# Designing a minibinder for a restriction endonuclease S subunit

The target is restriction endonuclease subunit S from Enterobacteriaceae.

Target sequence: MSRWRNFCITELADFCNAQRIPLSAMERAHKKGNFPYYGASGIVDYIDNYIFDGSYILISEDGENLNSRKTPIAFEATGKFWVNNHAHVLKAKKPHLTALIIQYFSQLDLSPYLTGAAQPKLNKASLNLIPLYLPIDESEQKAIASILSSLKDKIDLLHCQNKTLESMAETLLGSGLF

Starting binder: SMSLAEKLAKLAQLMIDLIDQAEADGGITAKSWEEIGEKLQEWSDENKVSAEDALKVVQKVLASLP

Predicted complex (target, then binder):
Amino acid sequence: MSRWRNFCITELADFCNAQRIPLSAMERAHKKGNFPYYGASGIVDYIDNYIFDGSYILISEDGENLNSRKTPIAFEATGKFWVNNHAHVLKAKKPHLTALIIQYFSQLDLSPYLTGAAQPKLNKASLNLIPLYLPIDESEQKAIASILSSLKDKIDLLHCQNKTLESMAETLLGSGLF
Amino acid sequence: SMSLAEKLAKLAQLMIDLIDQAEADGGITAKSWEEIGEKLQEWSDENKVSAEDALKVVQKVLASLP
Repeated sequence: MSRWRNFCITELADFCNAQRIPLSAMERAHKKGNFPYYGASGIVDYIDNYIFDGSYILISEDGENLNSRKTPIAFEATGKFWVNNHAHVLKAKKPHLTALIIQYFSQLDLSPYLTGAAQPKLNKASLNLIPLYLPIDESEQKAIASILSSLKDKIDLLHCQNKTLESMAETLLGSGLF
Repeated sequence: SMSLAEKLAKLAQLMIDLIDQAEADGGITAKSWEEIGEKLQEWSDENKVSAEDALKVVQKVLASLP
């Protein structure tokens, strides 16, 4: 085995939580648009403005998904978007670390790090206690990340193609050609 | 004709065997990982394993490393 060690999350990424601004459903009703508005488990609305522009990692801060894992705990948000206060926002210190952090959270047993009685919570202090096991060598990190990214890119391409076919079918149904 | 479960088990074992071979060959390197990735993609394509299922296998194997 090459040399691997436990990293803490702040060695791999910077927290951007201070930039988050939560908006109520009433506030969003007057701000509809095309930019994704993210919550703990993904996109919850589309609004007319953004706070973040680039590639970020969102990690669920609270909610039942932390136990159920019905959607990914950690996921990538790219482009222009807004985030409420139910997802941590992280910027990987280097681009290849995004895939590695997301992969680690996909397999991690979160139960030792969750708090809260009525609602599970994964706060910033708890995130900082999580050991992320990665190779020390950056070239190895990049090569592993590339395996993960190539598969994710293929998944995303197939989803894009499927949405195009669905759009074409809906158009043909609407025209009466079916 | 293999079931999906049999295919995923074989893909996981292929990845483990490739990792073990690279370690035995003098230690795993970035080039070893590149070659592993290529062989996993090739095997998945030949055996009609979806990218979603292949990703899950890769993630589970990586999480299992000592």

All structures and outcomes here are computed, and none is a laboratory measurement.

## Variant 1

How do W33Y, A51W and V58I affect the starting binder, our first template?

Result: The variant is a far poorer predicted binder, with no reliable pose. In the template, W33 on helix 2 hydrogen-bonds to target E140 and lies against A143 and I144. On helix 3, A51 meets target K154 and I155, and V58 meets I147. Tyrosine may not reproduce the tryptophan's fit, while the other swaps may crowd the interface.

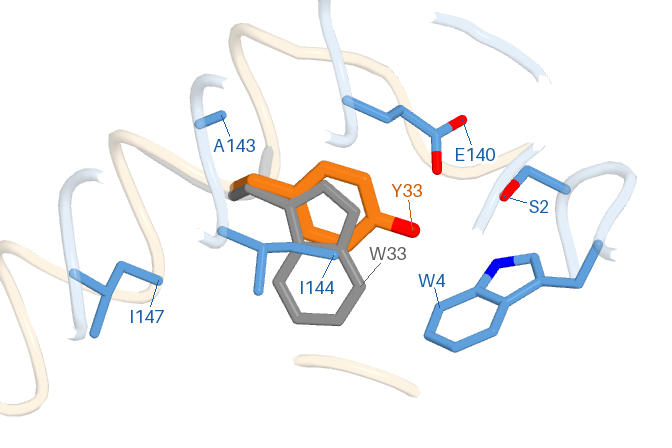
W33Y overlaid on the template's pose near target E140, A143 and I144, with the old side chain gray, the new one orange and target residues blue. Throughout, dashed lines are the polar contacts of just the one model drawn; a bond that most other predictions lack is treated as absent in the text.

## Variant 2

What happens with E34D and D45N on helix 2 and A63V on helix 3?

Result: Predicted binding is much poorer, and the binder cannot be placed with confidence. Template E34 only grazes target A143, but D45 forms a salt bridge with target K154 that neutral asparagine cannot make. A63 rests against target Q107, where a branched valine may lack room.

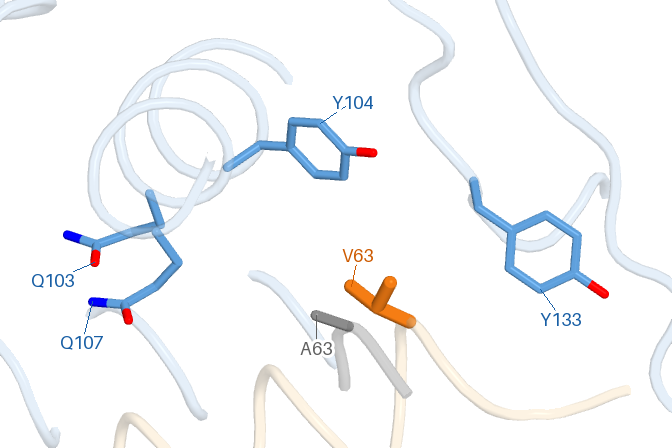
A63V beside target Q103, Y104 and Q107.

## Variant 3

What do three positive charges, I28R, A51K and L55K, do?

Result: They make a much poorer predicted binder, whose position is unresolved. Template I28, in a loop, touches target S2, and L55 covers the hydrophobic target residues L148, L151 and I155. Burying a lysine there is probably costly, and a lysine at 51 could be repelled by target K154.

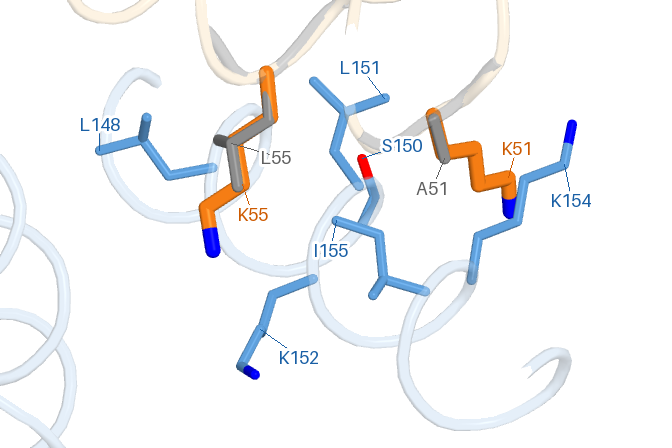
A51K and L55K overlaid on the template's pose near target L148, L151, K154 and I155.

## Variant 4

How does helix 3 respond to E52V, Q59E and A63V?

Result: This is a far poorer predicted binder, lacking a dependable pose. Template E52 touches target I155 and hydrogen-bonds to H159, a bond valine cannot form. Q59 lies against target Q103 and Q107, with a backbone hydrogen bond to Q103, so glutamate brings charge into a neutral contact. A63V recurs, though again with other swaps.

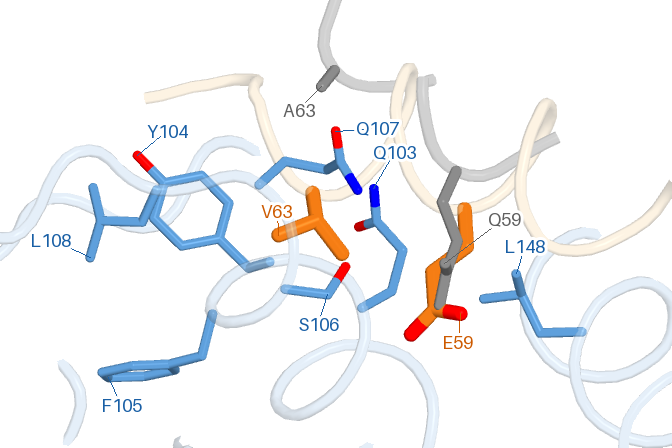
Q59E and A63V overlaid on the template's pose near target Q103 and Q107.

## Variant 5

What about A12E on helix 1, E42Q on helix 2 and P66Q at the C-terminus?

Result: The variant is a better predicted binder, and all three swaps enter the template. Positions 12 and 42 make no lasting target contact before or after. P66 had a backbone hydrogen bond to target Y133, whereas Q66 lies against both Y104 and Y133. Binder V58 also picks up target L151. Glutamine's longer reach may help, but the other swaps could act indirectly.

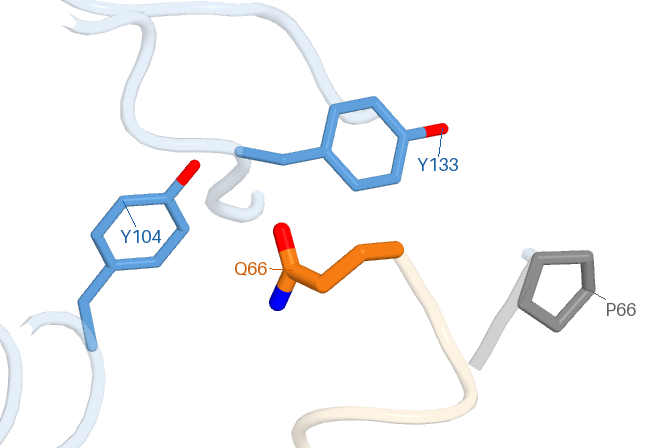
P66Q beside target Y104 and Y133, with the old binder overlaid on the new pose.

## Variant 6

Where do W33Y, Q59R and L62Y take the design?

Result: They yield a much poorer predicted binder with no trustworthy pose. Template L62, on helix 3, nestles among target Q103, I144 and L148, a site that may be too tight for tyrosine. Arginine adds length and charge beside target Q103, and the tryptophan that binds target E140 in the model is again removed.

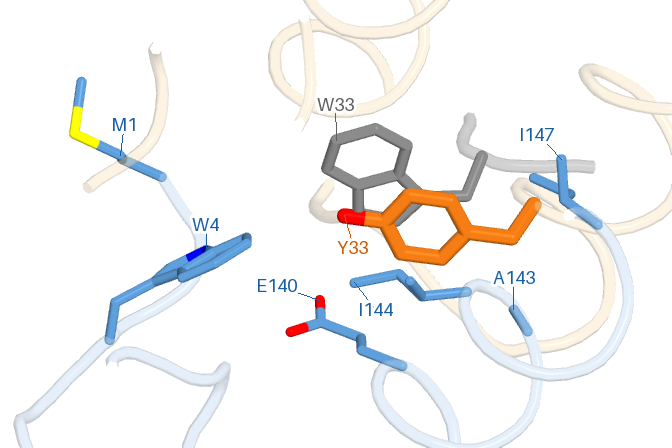
W33Y near target W4, E140, A143 and I144.

## Variant 7

What follows from A30S on helix 2, with V58G and L65F on helix 3?

Result: Predicted binding is far poorer, and the placement is uncertain. In the template, A30 touches target S139, V58 contacts I147 and L151, and L65 leans on W4. Glycine removes a hydrophobic side chain and tends to loosen helices, making it a plausible cause, although the polar serine or larger phenylalanine could contribute.

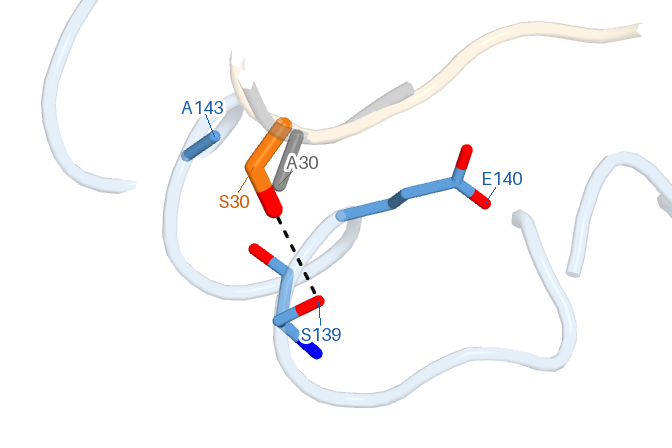
A30S beside target S139, E140 and A143.

## Variant 8

How do A51S, L55Y and L65Q fare on helix 3?

Result: The variant is a poorer predicted binder. Y55 keeps leucine's target partners, L148, L151 and I155, and Q65 stays on W4. S51 only skims target K154, which alanine contacted. Binder Q59 gains a hydrogen bond to target S106, but the D45 salt bridge and V58's contact with target L151 disappear. The more polar replacements may suit these hydrophobic surfaces less well, even with the same neighbors.

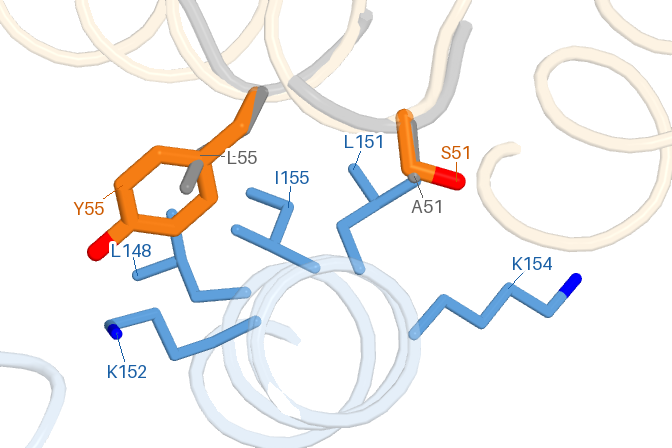
L55Y and A51S beside target L148, L151, K154 and I155.

## Variant 9

What comes of G37H on helix 2, with A51D and A63G on helix 3?

Result: This is a better predicted binder, and the template takes all three swaps. H37 rests on target I147, which glycine hardly reached. D51 contacts target L151, K154 and I155, placing a negative charge near the lysine, though no salt bridge is seen. G63 only brushes target Q107. Binder D45 loses its salt bridge, and A54 and V58 lose target L151. The added packing may outweigh those losses, but no swap is tested alone.

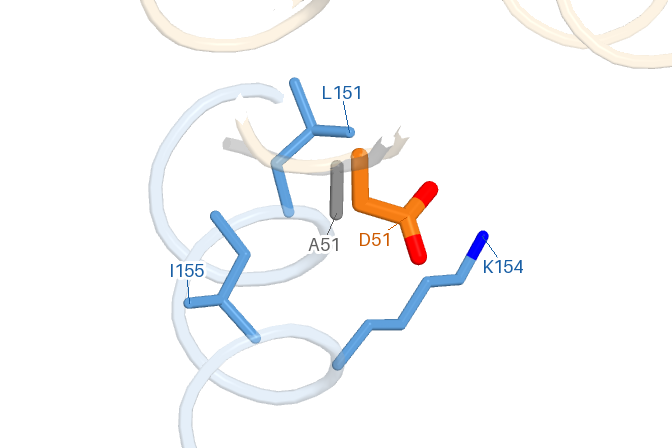
A51D beside target L151, K154 and I155.

## Variant 10

What is the effect of I28A, E52D and V58L?

Result: The design becomes a far poorer predicted binder, without a credible pose. In the current template, I28 touches target M1, E52 touches I155 and V58 touches I147. Shortening the first two may put their partners out of reach, while leucine changes the shape presented to I147.

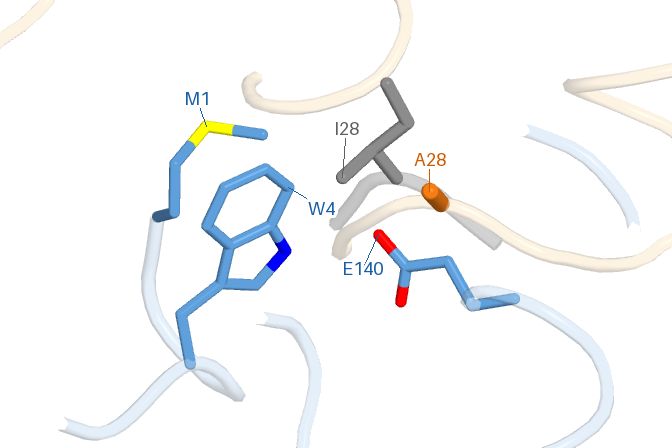
I28A overlaid on the template's pose near target M1, W4 and E140.

## Variant 11

And I19A and E23Q on helix 1, together with Q59G?

Result: Predicted binding is much poorer, with no clear placement. Template I19 just brushes target M1, while E23 lies against it. Glycine at 59 removes the side chain facing target Q103 and may destabilize helix 3. Trimming I19 might also disturb the binder's own fold.

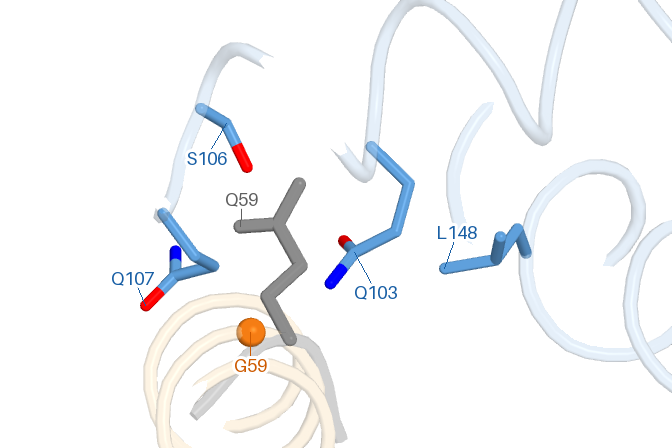
Q59G overlaid on the template's pose near target Q103, S106 and Q107.

## Variant 12

What do A30N, E34I and Q66I bring?

Result: They give a poorer predicted binder. N30 still touches target S139, and position 34 remains marginal at target A143. In this template, Q66 hydrogen-bonds to the backbone of target Y104. Isoleucine contacts Y104 and Y133 but cannot supply that bond, which may explain part of the decline.

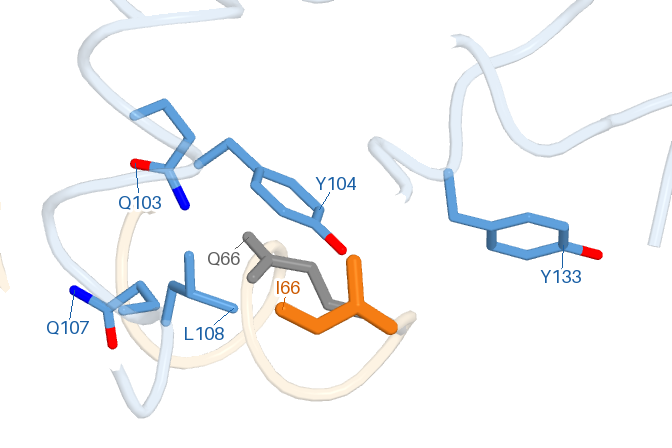
Q66I beside target Y104 and Y133.

## Variant 13

How does the C-terminal region take Q59A, L62M and Q66K?

Result: A poorer predicted binder emerges. A59 touches target Q107 instead of Q103. M62 keeps target I144 and reaches W4, but leaves Q103 and L148. K66 trades target Y104 for a backbone hydrogen bond to Y133. Elsewhere, binder Q41 bonds to target K154 and L65 meets Y133, while D51 loses I155. The new contacts apparently do not compensate for those given up.

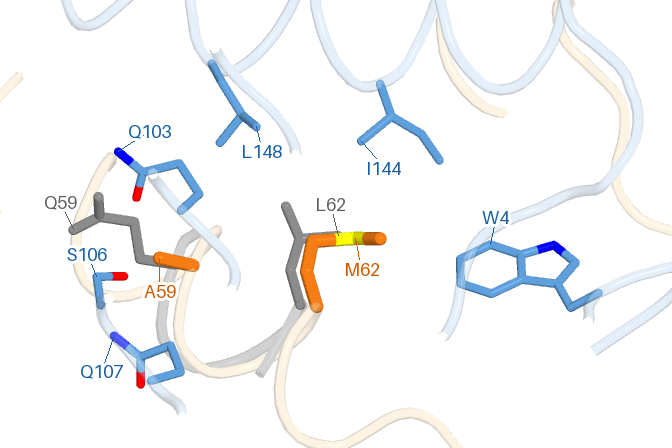
Q59A and L62M among target W4, Q103, Q107, I144 and L148.

## Variant 14

What happens when I19E, D51S and K60I are combined?

Result: The variant is a far poorer predicted binder, and its pose is unreliable. Template I19 and K60 make only glancing contact with target M1 and Q107, respectively. Serine at 51 removes the negative charge beside target K154 and may cover L151 and I155 less well. A charge at 19 could also upset the binder's fold.

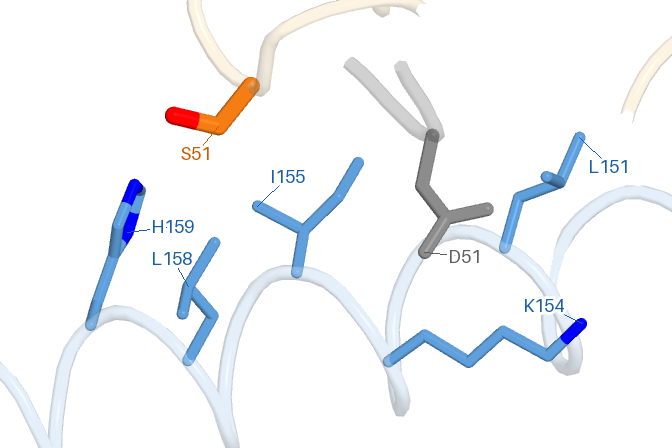
D51S overlaid on the template's pose near target L151, K154 and I155.

## Variant 15

What do A9K, H37Y and a return to proline, Q66P, do?

Result: It is about as good a predicted binder as the template, which is retained. Position 9 has no persistent target contact either way. Y37 keeps target I147, adds S150 and L151, and hydrogen-bonds to S150. P66 exchanges the bond to target Y104 for a backbone bond to Y133. Target I147 gains binder W33 but loses V58. Gains and losses may cancel, or each may matter little.

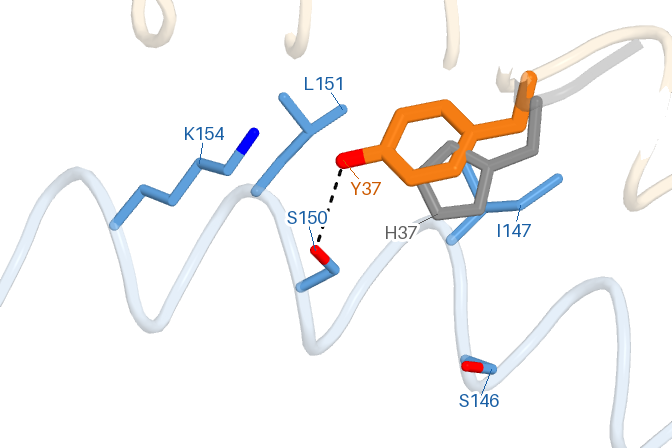
H37Y beside target I147, S150 and L151.

## Variant 16

How do A30V, E52Y and V58M compare with the template?

Result: They produce a much poorer predicted binder. V30 still meets target S139 and Y52 still meets I155, while M58 contacts L151 instead of I147. Binder W33 gains target I147, and L62 loses Q103. The larger side chains may strain the fit, but these modest contact changes do not explain so large a drop.

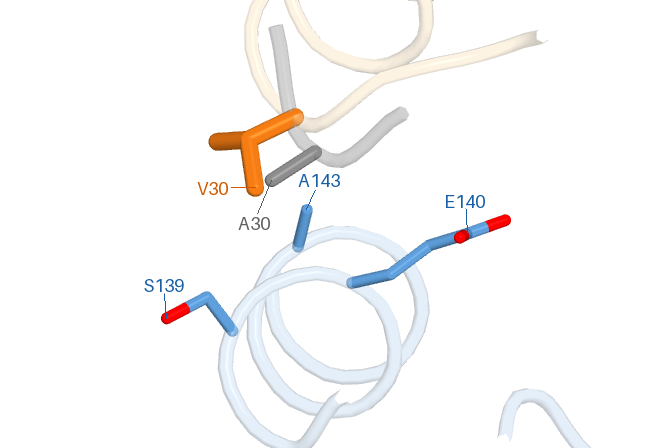
A30V beside target S139, E140 and A143.

## What this target wants

The best design is variant 9, carrying A12E, G37H, E42Q, A51D, A63G and P66Q. It is a far better predicted binder than the start, with a confidently modelled interface.

Final binder: SMSLAEKLAKLEQLMIDLIDQAEADGGITAKSWEEIHEKLQQWSDENKVSDEDALKVVQKVLGSLQ

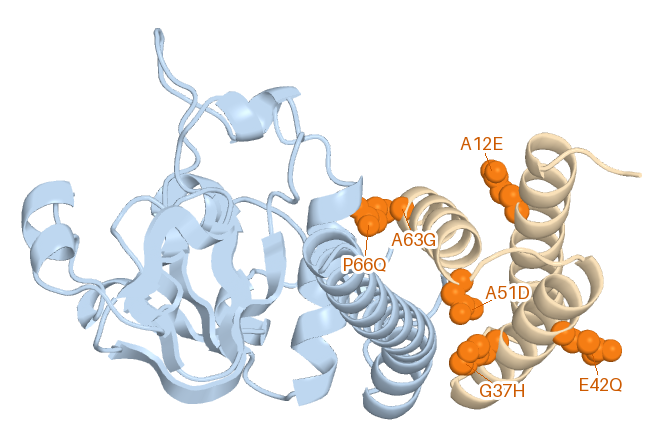
The final complex, with the target pale blue, the binder pale orange and side chains that differ from the start as orange spheres.

The predictions favor hydrophobic coverage of the target helix bearing I144, I147, L148, L151 and I155. Binder L55, V58 and L62 supply aliphatic side chains, while W33 contacts target W4, A143 and I144 and hydrogen-bonds to E140. Every variant that replaces one of these four is a poorer predicted binder, even when the swap looks conservative. At binder position 37, a histidine or tyrosine ring appears to suit target I147.

Around that center, the predictions favor binder D51 near target K154, E52 against I155 and Q59 against Q103, with small residues at 30 and 63. Binder E23 and I28 cover target M1, and L65 covers W4. Q66 can hydrogen-bond to target Y104, though proline remains a workable alternative alongside other swaps. The D45 salt bridge appears dispensable.

The predictions argue against charge or an aromatic ring at binder position 55, glycine at 58 or 59, lysine or tryptophan at 51, and valine at 63. Because the swaps always come in combination, each of these preferences is an inference rather than an isolated effect.